Side-chain substitutions in a minibinder against a WD40 repeat protein

A surface rich in glycine, proline and alanine poses a chemical problem: it offers few long side chains to grip, and any backbone groups that a binder covers must give up their hydrogen bonds to water. The site considered here is such a surface, formed by strands and loops of a WD40 repeat domain-containing protein from Alphaproteobacteria.

Target sequence: MITAGGDGLIRSTDPSGQSDTLLKPDNSWLDVLLYHEATDQIAVISGKHVLLFPSTKPDQYVRYRSLRTPNSIAMCAAGDFLAIGHSAGVSLFRTNEPEEPWQEFPCGGGPVSVALSPAGGFLFAGLSEPALAGWRLADGQGFRMGGYPGKPKQLVWHDQGRVLLTSGGPALLAWPMVGPNGNMSAGPMGQAAGVYRPRLGLVTAVACHGQRAAVGWSDGGVDVIDLETGQSRHLAGPKPRDTLDQDPRALTAGIISLSFRADGRQLAWLGETGKYGTAGI

Starting minibinder, 66 residues: MTKEEIVEKAKEYLKKEGYDVDDYDVEVITSGDVHSVMFFNEDEMIYVLVKADGLFEVLEVEKEEK

Here is the predicted structure of the unmutated complex.
């Protein structure tokens, strides 16, 4: 049972009546809950476990134990793999084999986000270092993309998993999984990132729907970008030039999350100060 | 190569191509031996690709009217 208490915390209650806190007032909940649409399941972080359950039957959960406290979760499109990010790396489970990870991916740099491609062929972790680490699951080949000025806390798939969009850059960065010769399993090592609409500041939030990406910035700006044309539309907050005499990286009103409505016709966002907004697309 | 060496190589290449970016902000994103170098200020951005074999490519130049 997922409930909200009068203290502003969201909790899960197990069959024994014991409750775990799922959401804290400091906005840490952004990485603790995943809705998996194809299977209509919810995954939540609870202590050193991840609980996976049907959205309508939360008492029928399956538990996945992590050796370190989880801080992020991801699932592939079919829902047969679950990735758990933590301070020592990423643990990957088959969802029907909860007793032990299918594989462990040790990595340093302080994982803070995880993404698993829709087909389950690629796994990535955003790092506090900051950097992006990744693995091709077929052979375990590792990838590392460095130089991020901020942490890539949000990792969003585009184009059926052929592109990974990341936060943490001075622009929206788009990493190709397909090589220049059409190799569907190449991964991004040794390939250039796509770059969309750099401005002075950091990308702090990303969402994707179809051919559009929504981008939230450290200064509180919100833009929508057409990924095919590169054209952008400003939706909220400071325009790119509104802070000419300030270091935009020093601004504290950044966007922390964005979400498209399922039909892609509306966008919602949340800022660091607890303010939120919506706009038609 | 170090970030400083990559940036200096990119600046030298850009100078030969007619661009002076000495006063621009710079960020470098690296994947293997490929370095994506972004030079920018409030008016324009120049995106340069630097590879291990010394090949360079100017991917985007964007200028804003003042």
């Amino acid at each position: 049972m997922i409930t909200a208490g009068g203290d502003g915390l969201i909790r899960s209650t197990d069959p024994s009546g014991q409750s775990d806190t799922l959401l804290k007032p400091d906005n840490s909940w952004l990485d603790v809950l995943l809705y998996h649409e194809a299977t209509d399941q919810i995954a939540v972080i609870s202590g050193k476990h991840v609980l996976l359950f049907p959205s309508t039957k939360p008492d029928q959960y399956v538990r996945y134990r992590s050796l370190r406290t989880p801080n992020s979760i991801a699932m592939c499109a079919a829902g047969d793999f679950l990735a758990i990010g933590h301070s020592a790396g990423v643990s990957l489970f088959r969802t029907n084999e909860p007793e032990e990870p299918w594989q462990e991916f040790p990595c340093g740099g302080g994982p803070v986000s995880v993404a698993l491609s829709p087909a389950g062929g690629f796994l990535f972790a955003g790092l506090s270092e900051p950097a992006l680490a990744g693995w091709r699951l077929a052979d375990g080949q590792g990838f590392r993309m460095g130089g991020y000025p901020g942490k890539p806390k949000q990792l969003v798939w585009h184009d059926q998993g052929r592109v990974l969009l990341t936060s943490g850059g001075p622009a929206l960065l788009a990493w190709p999984m397909v090589g220049p010769n059409g190799n569907m399993s190449a991964g991004p090592m040794g390939q250039a990132a796509g770059v969309y609409r750099p401005r002075l500041g950091l990308v702090t939030a990303v969402a994707c729907h179809g051919q559009r990406a929504a981008v939230g910035w450290s200064d509180g700006g919100v833009d929508v970008i057409d990924l095919e044309t590169g054209q952008s539309r400003h939706l909220a907050g400071p325009k790119p030039r509104d802070t000419l005499d300030q270091d935009p990286r020093a601004l504290t009103a950044g966007i922390i999350s964005l979400s498209f409505r399922a039909d892609g016709r509306q966008l919602a966002w949340l800022g660091e100060t607890g303010k939120y907004g919506t706009a038609g697309i | 190569m170090t970030k400083e060496e990559i940036v200096e190589k990119a600046k030298e290449y850009l100078k030969k191509e007619g661009y002076d970016v000495d006063d621009y902000d710079v960020e470098v994103i690296t994947s293997g031996d490929v370095h994506s170098v972004m030079f920018f200020n409030e008016d324009e951005m120049i995106y340069v690709l630097v590879k291990a074999d010394g090949l360079f490519e100017v991917l985007e130049v964007e200028k804003e009217e003042k």

All structures and binding outcomes described here are computed predictions, not experimental measurements.

Initially, the binder's first strand lies against the target, with a backbone hydrogen bond joining binder Thr30 to target Gly146. Its second and third strands cover target residues including Pro170, Ala192 and Val195. Each variant is made from, and compared with, the running best, at first the starting design. Substitutions are always in the binder, and residues numbered above 100 belong to the target.

1. Ser31Ala/Glu62Asp changes a serine that rests on target Trp175 and hydrogen-bonds to the backbone of Pro188 and Gly190, and a glutamate that grazes Arg197. With this pair, the binder is predicted to bind far less tightly. No reliable pose emerges. Loss of the serine hydroxyl is a plausible cause, although the two substitutions are not separated.

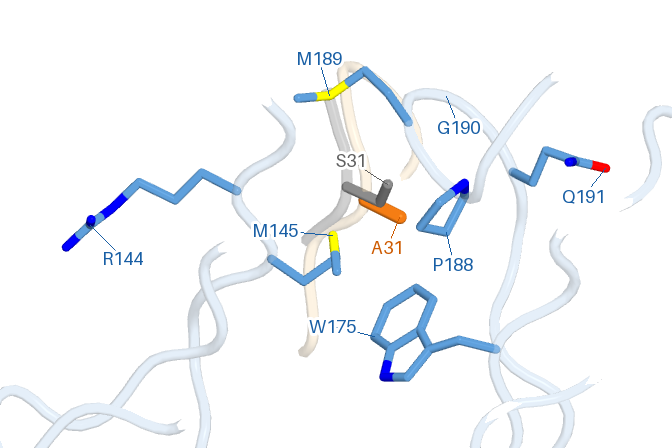
Ser31Ala laid onto the earlier pose, with the old side chain gray, the new one orange, and target residues including Trp175, Pro188 and Gly190 blue. Dashes in these pictures mark polar contacts in a single prediction; the text follows the consensus of the predictions, so the two can differ.

2. Met38Glu replaces a second-strand methionine lying against target Pro170 and Val195. Predicted binding moves sharply downward, and the binder cannot be placed with confidence. A carboxylate probably pays heavily for shedding water beside these nonpolar residues.

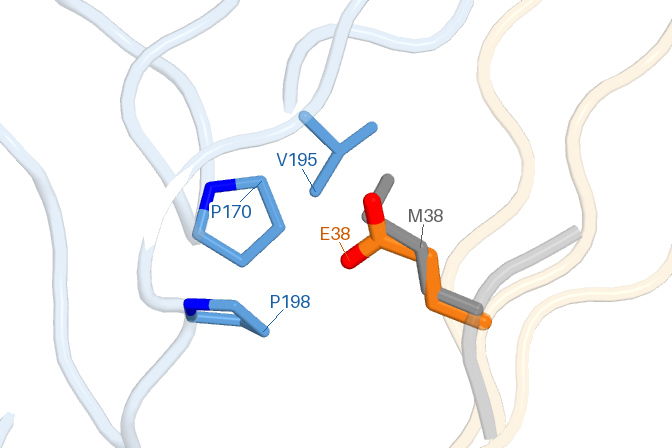
Met38Glu laid onto the earlier pose, beside target Pro170, Val195 and Pro198.

3. Glu27Phe replaces a first-strand glutamate that contacts target Pro149 and Pro170. The modeled complex is greatly stabilized, and this variant becomes the running best. Phe27 retains both prolines and adds Leu173, while binder Ile29 gains Tyr148. An aromatic ring likely suits this nonpolar patch better than a charge does.

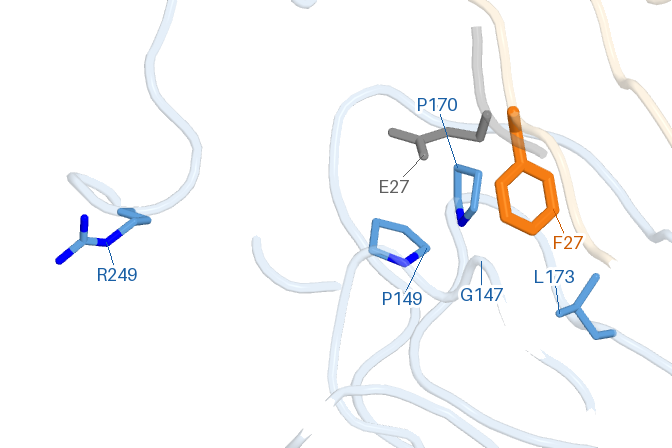
Glu27Phe among target Pro149, Pro170 and Leu173.

4. Met45Asp/Lys66Leu alters a third-strand methionine touching target Val195 and Pro198, and the terminal lysine, which has no persistent partner. The binder is predicted to bind more tightly, and both substitutions are carried forward. Asp45 keeps only Pro198, Leu66 brushes Arg197 and Arg241, and binder Phe27 trades Pro149 and Leu173 for Ala171 and Val195. Neither substitution can be credited alone.

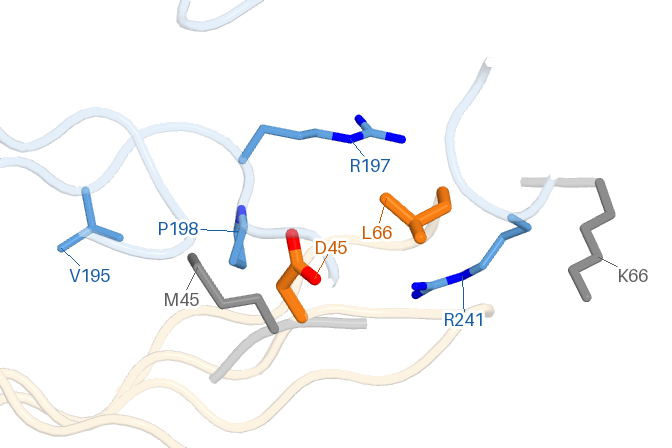
Met45Asp/Lys66Leu with target Val195, Arg197, Pro198 and Arg241.

5. Thr30Leu changes the residue whose backbone pairs with target Gly146. Relative to the running best, computed binding falls steeply. The hydrogen bond survives and leucine adds contact with Gly146, although binder Asn41 loses a hydrogen bond to Arg241. These contacts hardly explain so large a loss; β-branched threonine may better maintain the strand's extended shape.

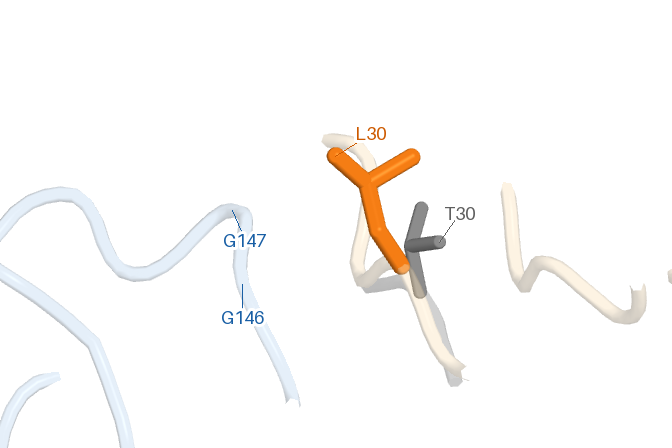
Thr30Leu beside target Gly146 and Gly147.

6. Leu55Asn affects a loop residue with no lasting target contact. The modeled complex is essentially unaffected, and the running best stands. Asparagine also finds no steady partner, consistent with a position outside the interface.

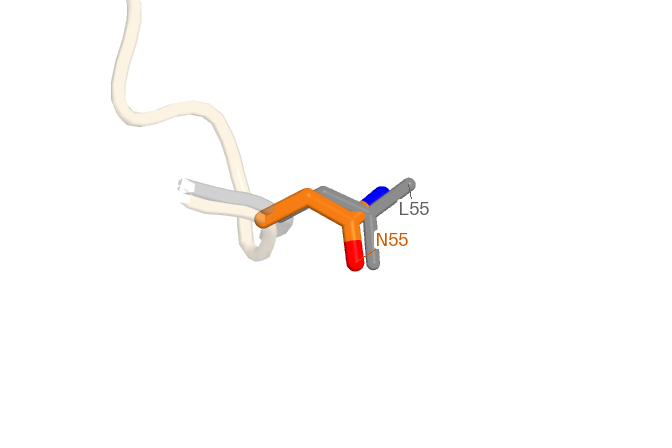
Leu55Asn, with no target residue near enough to be drawn.

7. Val28Tyr/Gly32Ile enlarges a strand valine that skims target Gly146 and Gly147, and a loop glycine that lightly meets Arg144, Met189 and Gly190. The binder is predicted to bind much less tightly. Its placement becomes uncertain; either larger side chain might crowd the target.

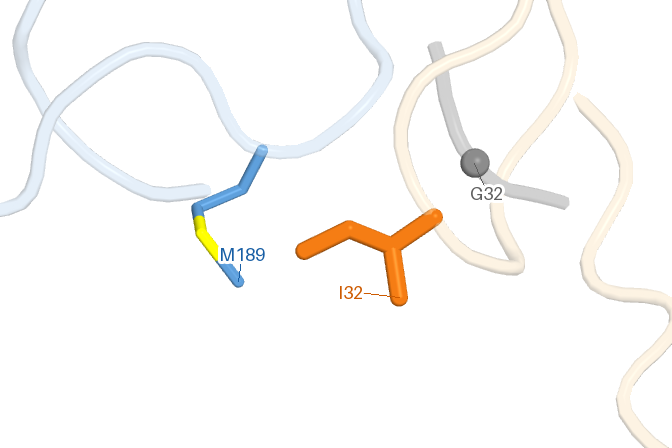
Gly32Ile beside target Met189.

8. Ile29Val/Met38Asp shortens an isoleucine set against target Gly147, Tyr148, Leu173 and Trp175, and replaces the methionine now touching Val195 and Pro198. Predicted binding moves far downward. Val29 retains only Trp175, and Asp38 exchanges its packing for a salt bridge to Arg197. The ion pair apparently cannot repay the lost nonpolar contact, though each substitution's share is unknown.

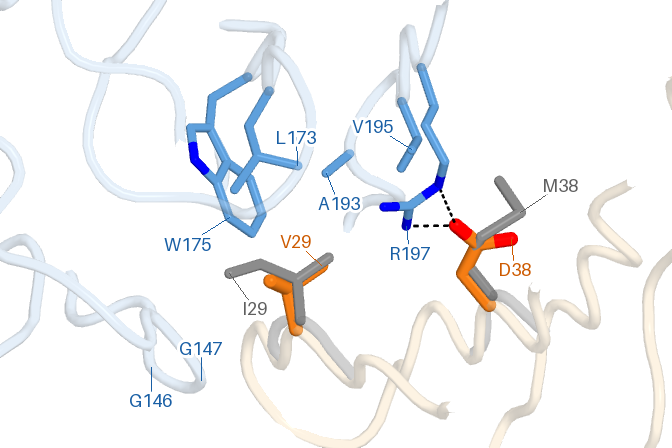
Ile29Val/Met38Asp with target Leu173, Trp175, Val195 and Arg197.

9. Thr30Glu/Ser31Asp places acids at the threonine paired with target Gly146 and the serine that engages Trp175, Pro188 and Gly190. The modeled complex is severely destabilized, leaving no dependable pose. Aspartate cannot donate a side-chain hydrogen bond as serine does, which may matter, but replacing Thr30 could also account for the loss.

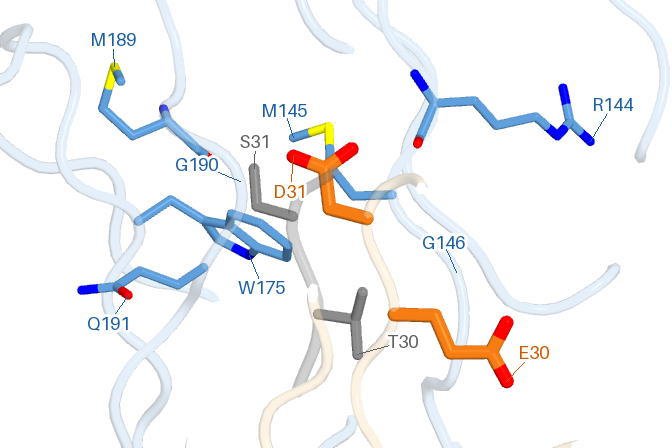
Thr30Glu/Ser31Asp near target Gly146, Trp175 and Gly190.

10. Phe27Gln/Thr30Tyr replaces the ring contacting target Pro170, Ala171, Val195 and Pro198, along with the threonine opposite Gly146. The binder is predicted to bind less tightly. The pose shifts: Gln27 touches Pro170 and hydrogen-bonds to the Gly147 backbone, Tyr30 keeps the Gly146 pairing, and binder Met38 leaves Val195 and Pro198 for Arg197. Reduced nonpolar packing may be responsible, but neither substitution is isolated.

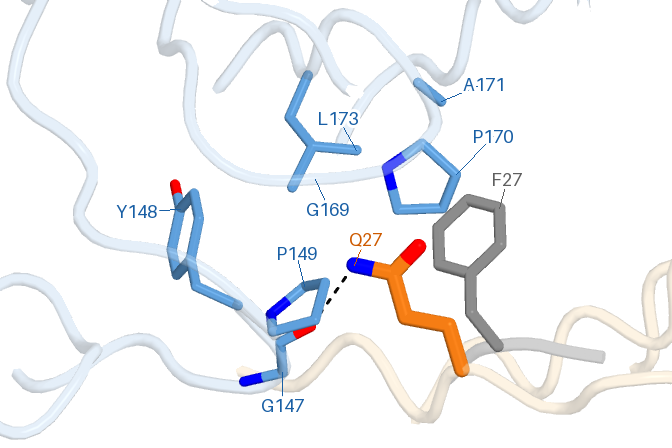
Phe27Gln among target Gly147, Pro149, Pro170 and Ala171.

11. Asp25Glu lengthens a first-strand residue that only just reaches target Leu200. Computed binding moves neither up nor down appreciably, and the substitution is not retained. The contact remains marginal, so extra reach seems to offer little.

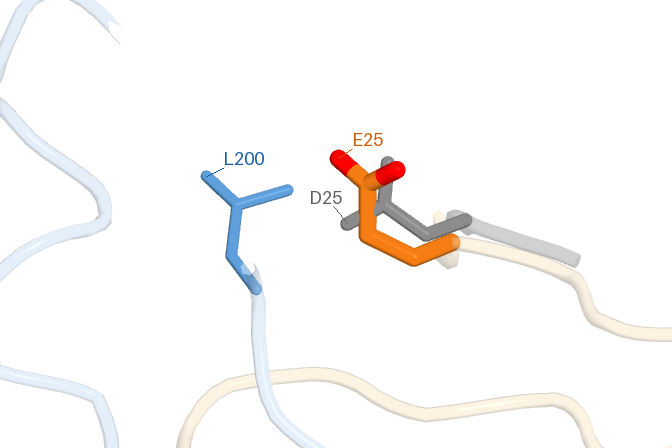
Asp25Glu beside target Leu200.

12. Asp25Asn removes the charge from the same residue at the edge of target Leu200. The modeled complex is about as stable as before, and Asp25 stays. Asparagine settles more closely against Leu200, suggesting that neither this contact nor the charge matters much.

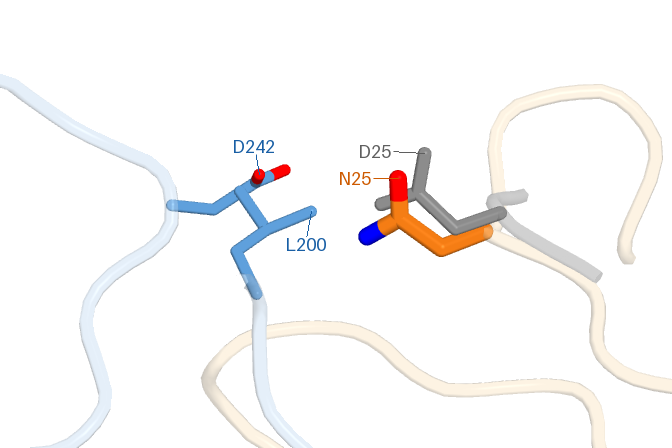
Asp25Asn with target Leu200 and Asp242.

13. Gly32Ala adds a methyl group where the binder's loop grazes target Arg144, Met189 and Gly190. The binder is predicted to bind more tightly, giving a new running best. Local contacts stay light; binder Tyr47 gains Val195 and a hydrogen bond to the Ala193 backbone, while Ser31 loses its backbone pairing with Gly190. Alanine may stiffen the loop without the bulk of isoleucine.

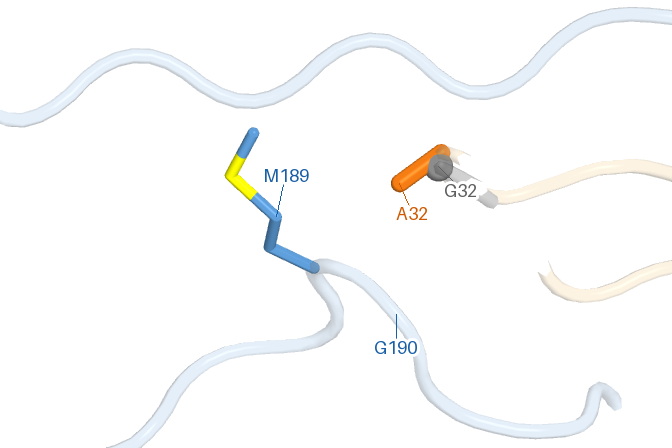
Gly32Ala beside target Met189 and Gly190.

14. Asp45Met/Glu64Phe restores methionine at a position touching target Pro198 and replaces a fourth-strand glutamate that brushes Gly230. Predicted binding moves upward, and both substitutions are kept. Both new side chains lie against Pro198, and binder Met38 and Phe40 regain Pro170. A broader nonpolar cover plausibly helps, though the gain belongs to the pair.

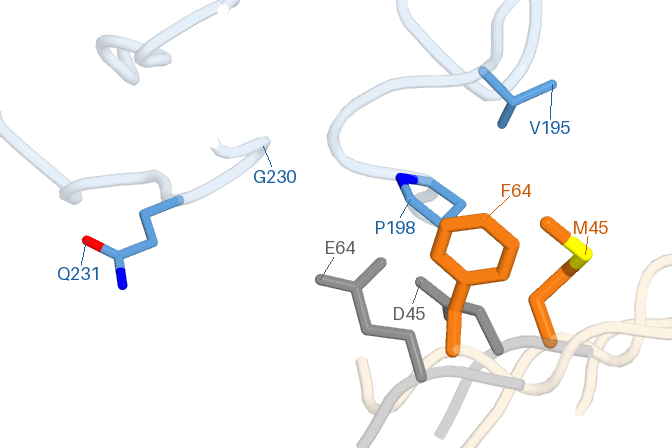
Asp45Met/Glu64Phe with target Val195, Pro198 and Gly230.

15. Phe27Ile exchanges the ring, now against target Pro149 and Pro170, for a branched aliphatic group. The modeled complex is practically unaffected, and Phe27 remains. Isoleucine contacts the same prolines, implying that nonpolar bulk matters more here than aromaticity.

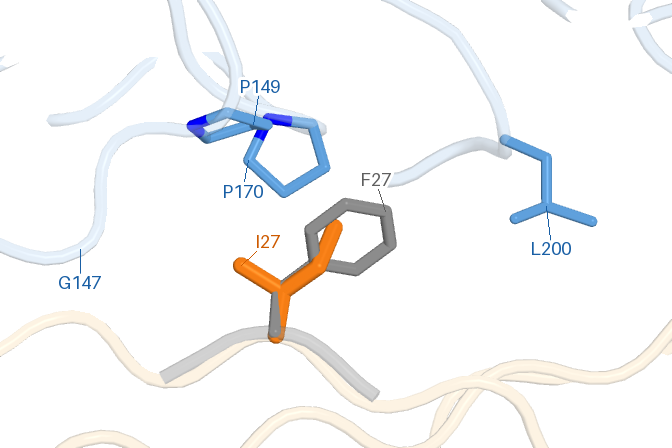
Phe27Ile beside target Pro149 and Pro170.

16. Phe40Tyr adds a hydroxyl to a second-strand ring that meets target Pro170, Pro198, Arg199 and Leu200. The binder is predicted to bind far less tightly. Tyr40 keeps only Leu200, and binder Met38 loses Pro170. The hydroxyl probably lacks room or a partner and displaces the ring.

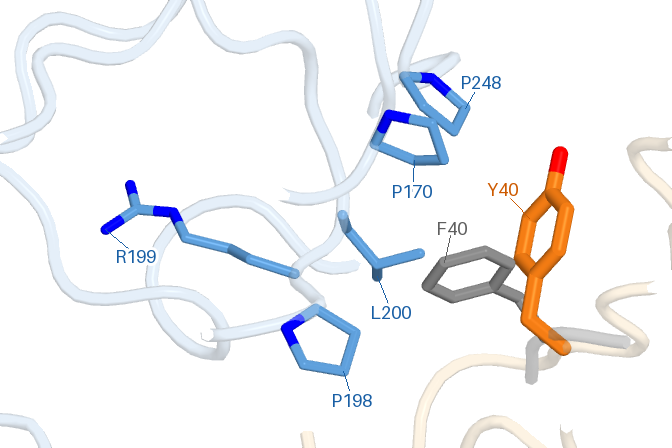
Phe40Tyr among target Pro170, Pro198, Arg199 and Leu200.

The best design overall is variant 14, which differs from the start by Glu27Phe/Gly32Ala/Glu64Phe/Lys66Leu. Its interface is modeled confidently, and its predicted binding ranks far above that of the starting design.

Final sequence: MTKEEIVEKAKEYLKKEGYDVDDYDVFVITSADVHSVMFFNEDEMIYVLVKADGLFEVLEVEKFEL

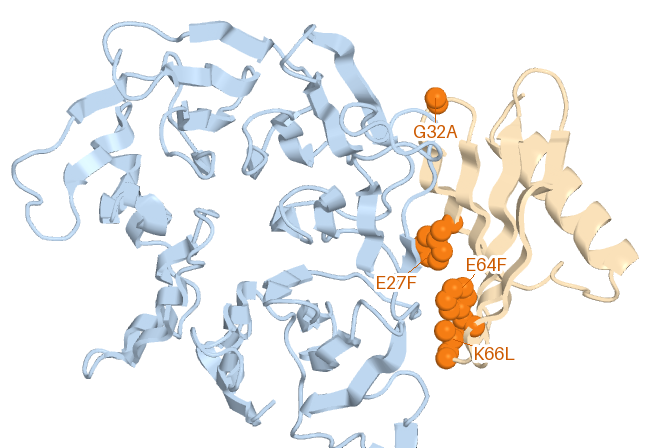
The whole final complex, with the target pale blue, the binder pale orange, and side chains that differ from the start as orange spheres.

The predictions favor a binder that hydrogen-bonds to this target's backbone while covering its prolines with nonpolar side chains. In the binder's first strand, position 27 calls for a sizeable hydrophobic residue, phenylalanine or isoleucine, against target Pro149 and Pro170, and threonine is preferred at position 30, opposite Gly146. Binder Ile29, on Leu173 and Trp175, and Ser31, bonded to the backbone of Pro188 and Gly190, also appear worth preserving, although that evidence comes from paired substitutions. Alanine is favored over glycine at position 32.

Across the rest of the sheet, the predictions favor binder Met38 and Phe40 over target Pro170, and Met45 with Phe64, judged together, over Pro198. Binder positions 25 and 55 tolerate the substitutions tried. The changes to avoid are acids at positions 27 and 38, leucine at 30 and tyrosine at 40, and, less certainly, loss of the hydroxyl at 31 or added bulk at 28 and 32 together. In these models, variants that gain a salt bridge or hydrogen bond at position 38 or 27 while giving up nonpolar packing fare worse.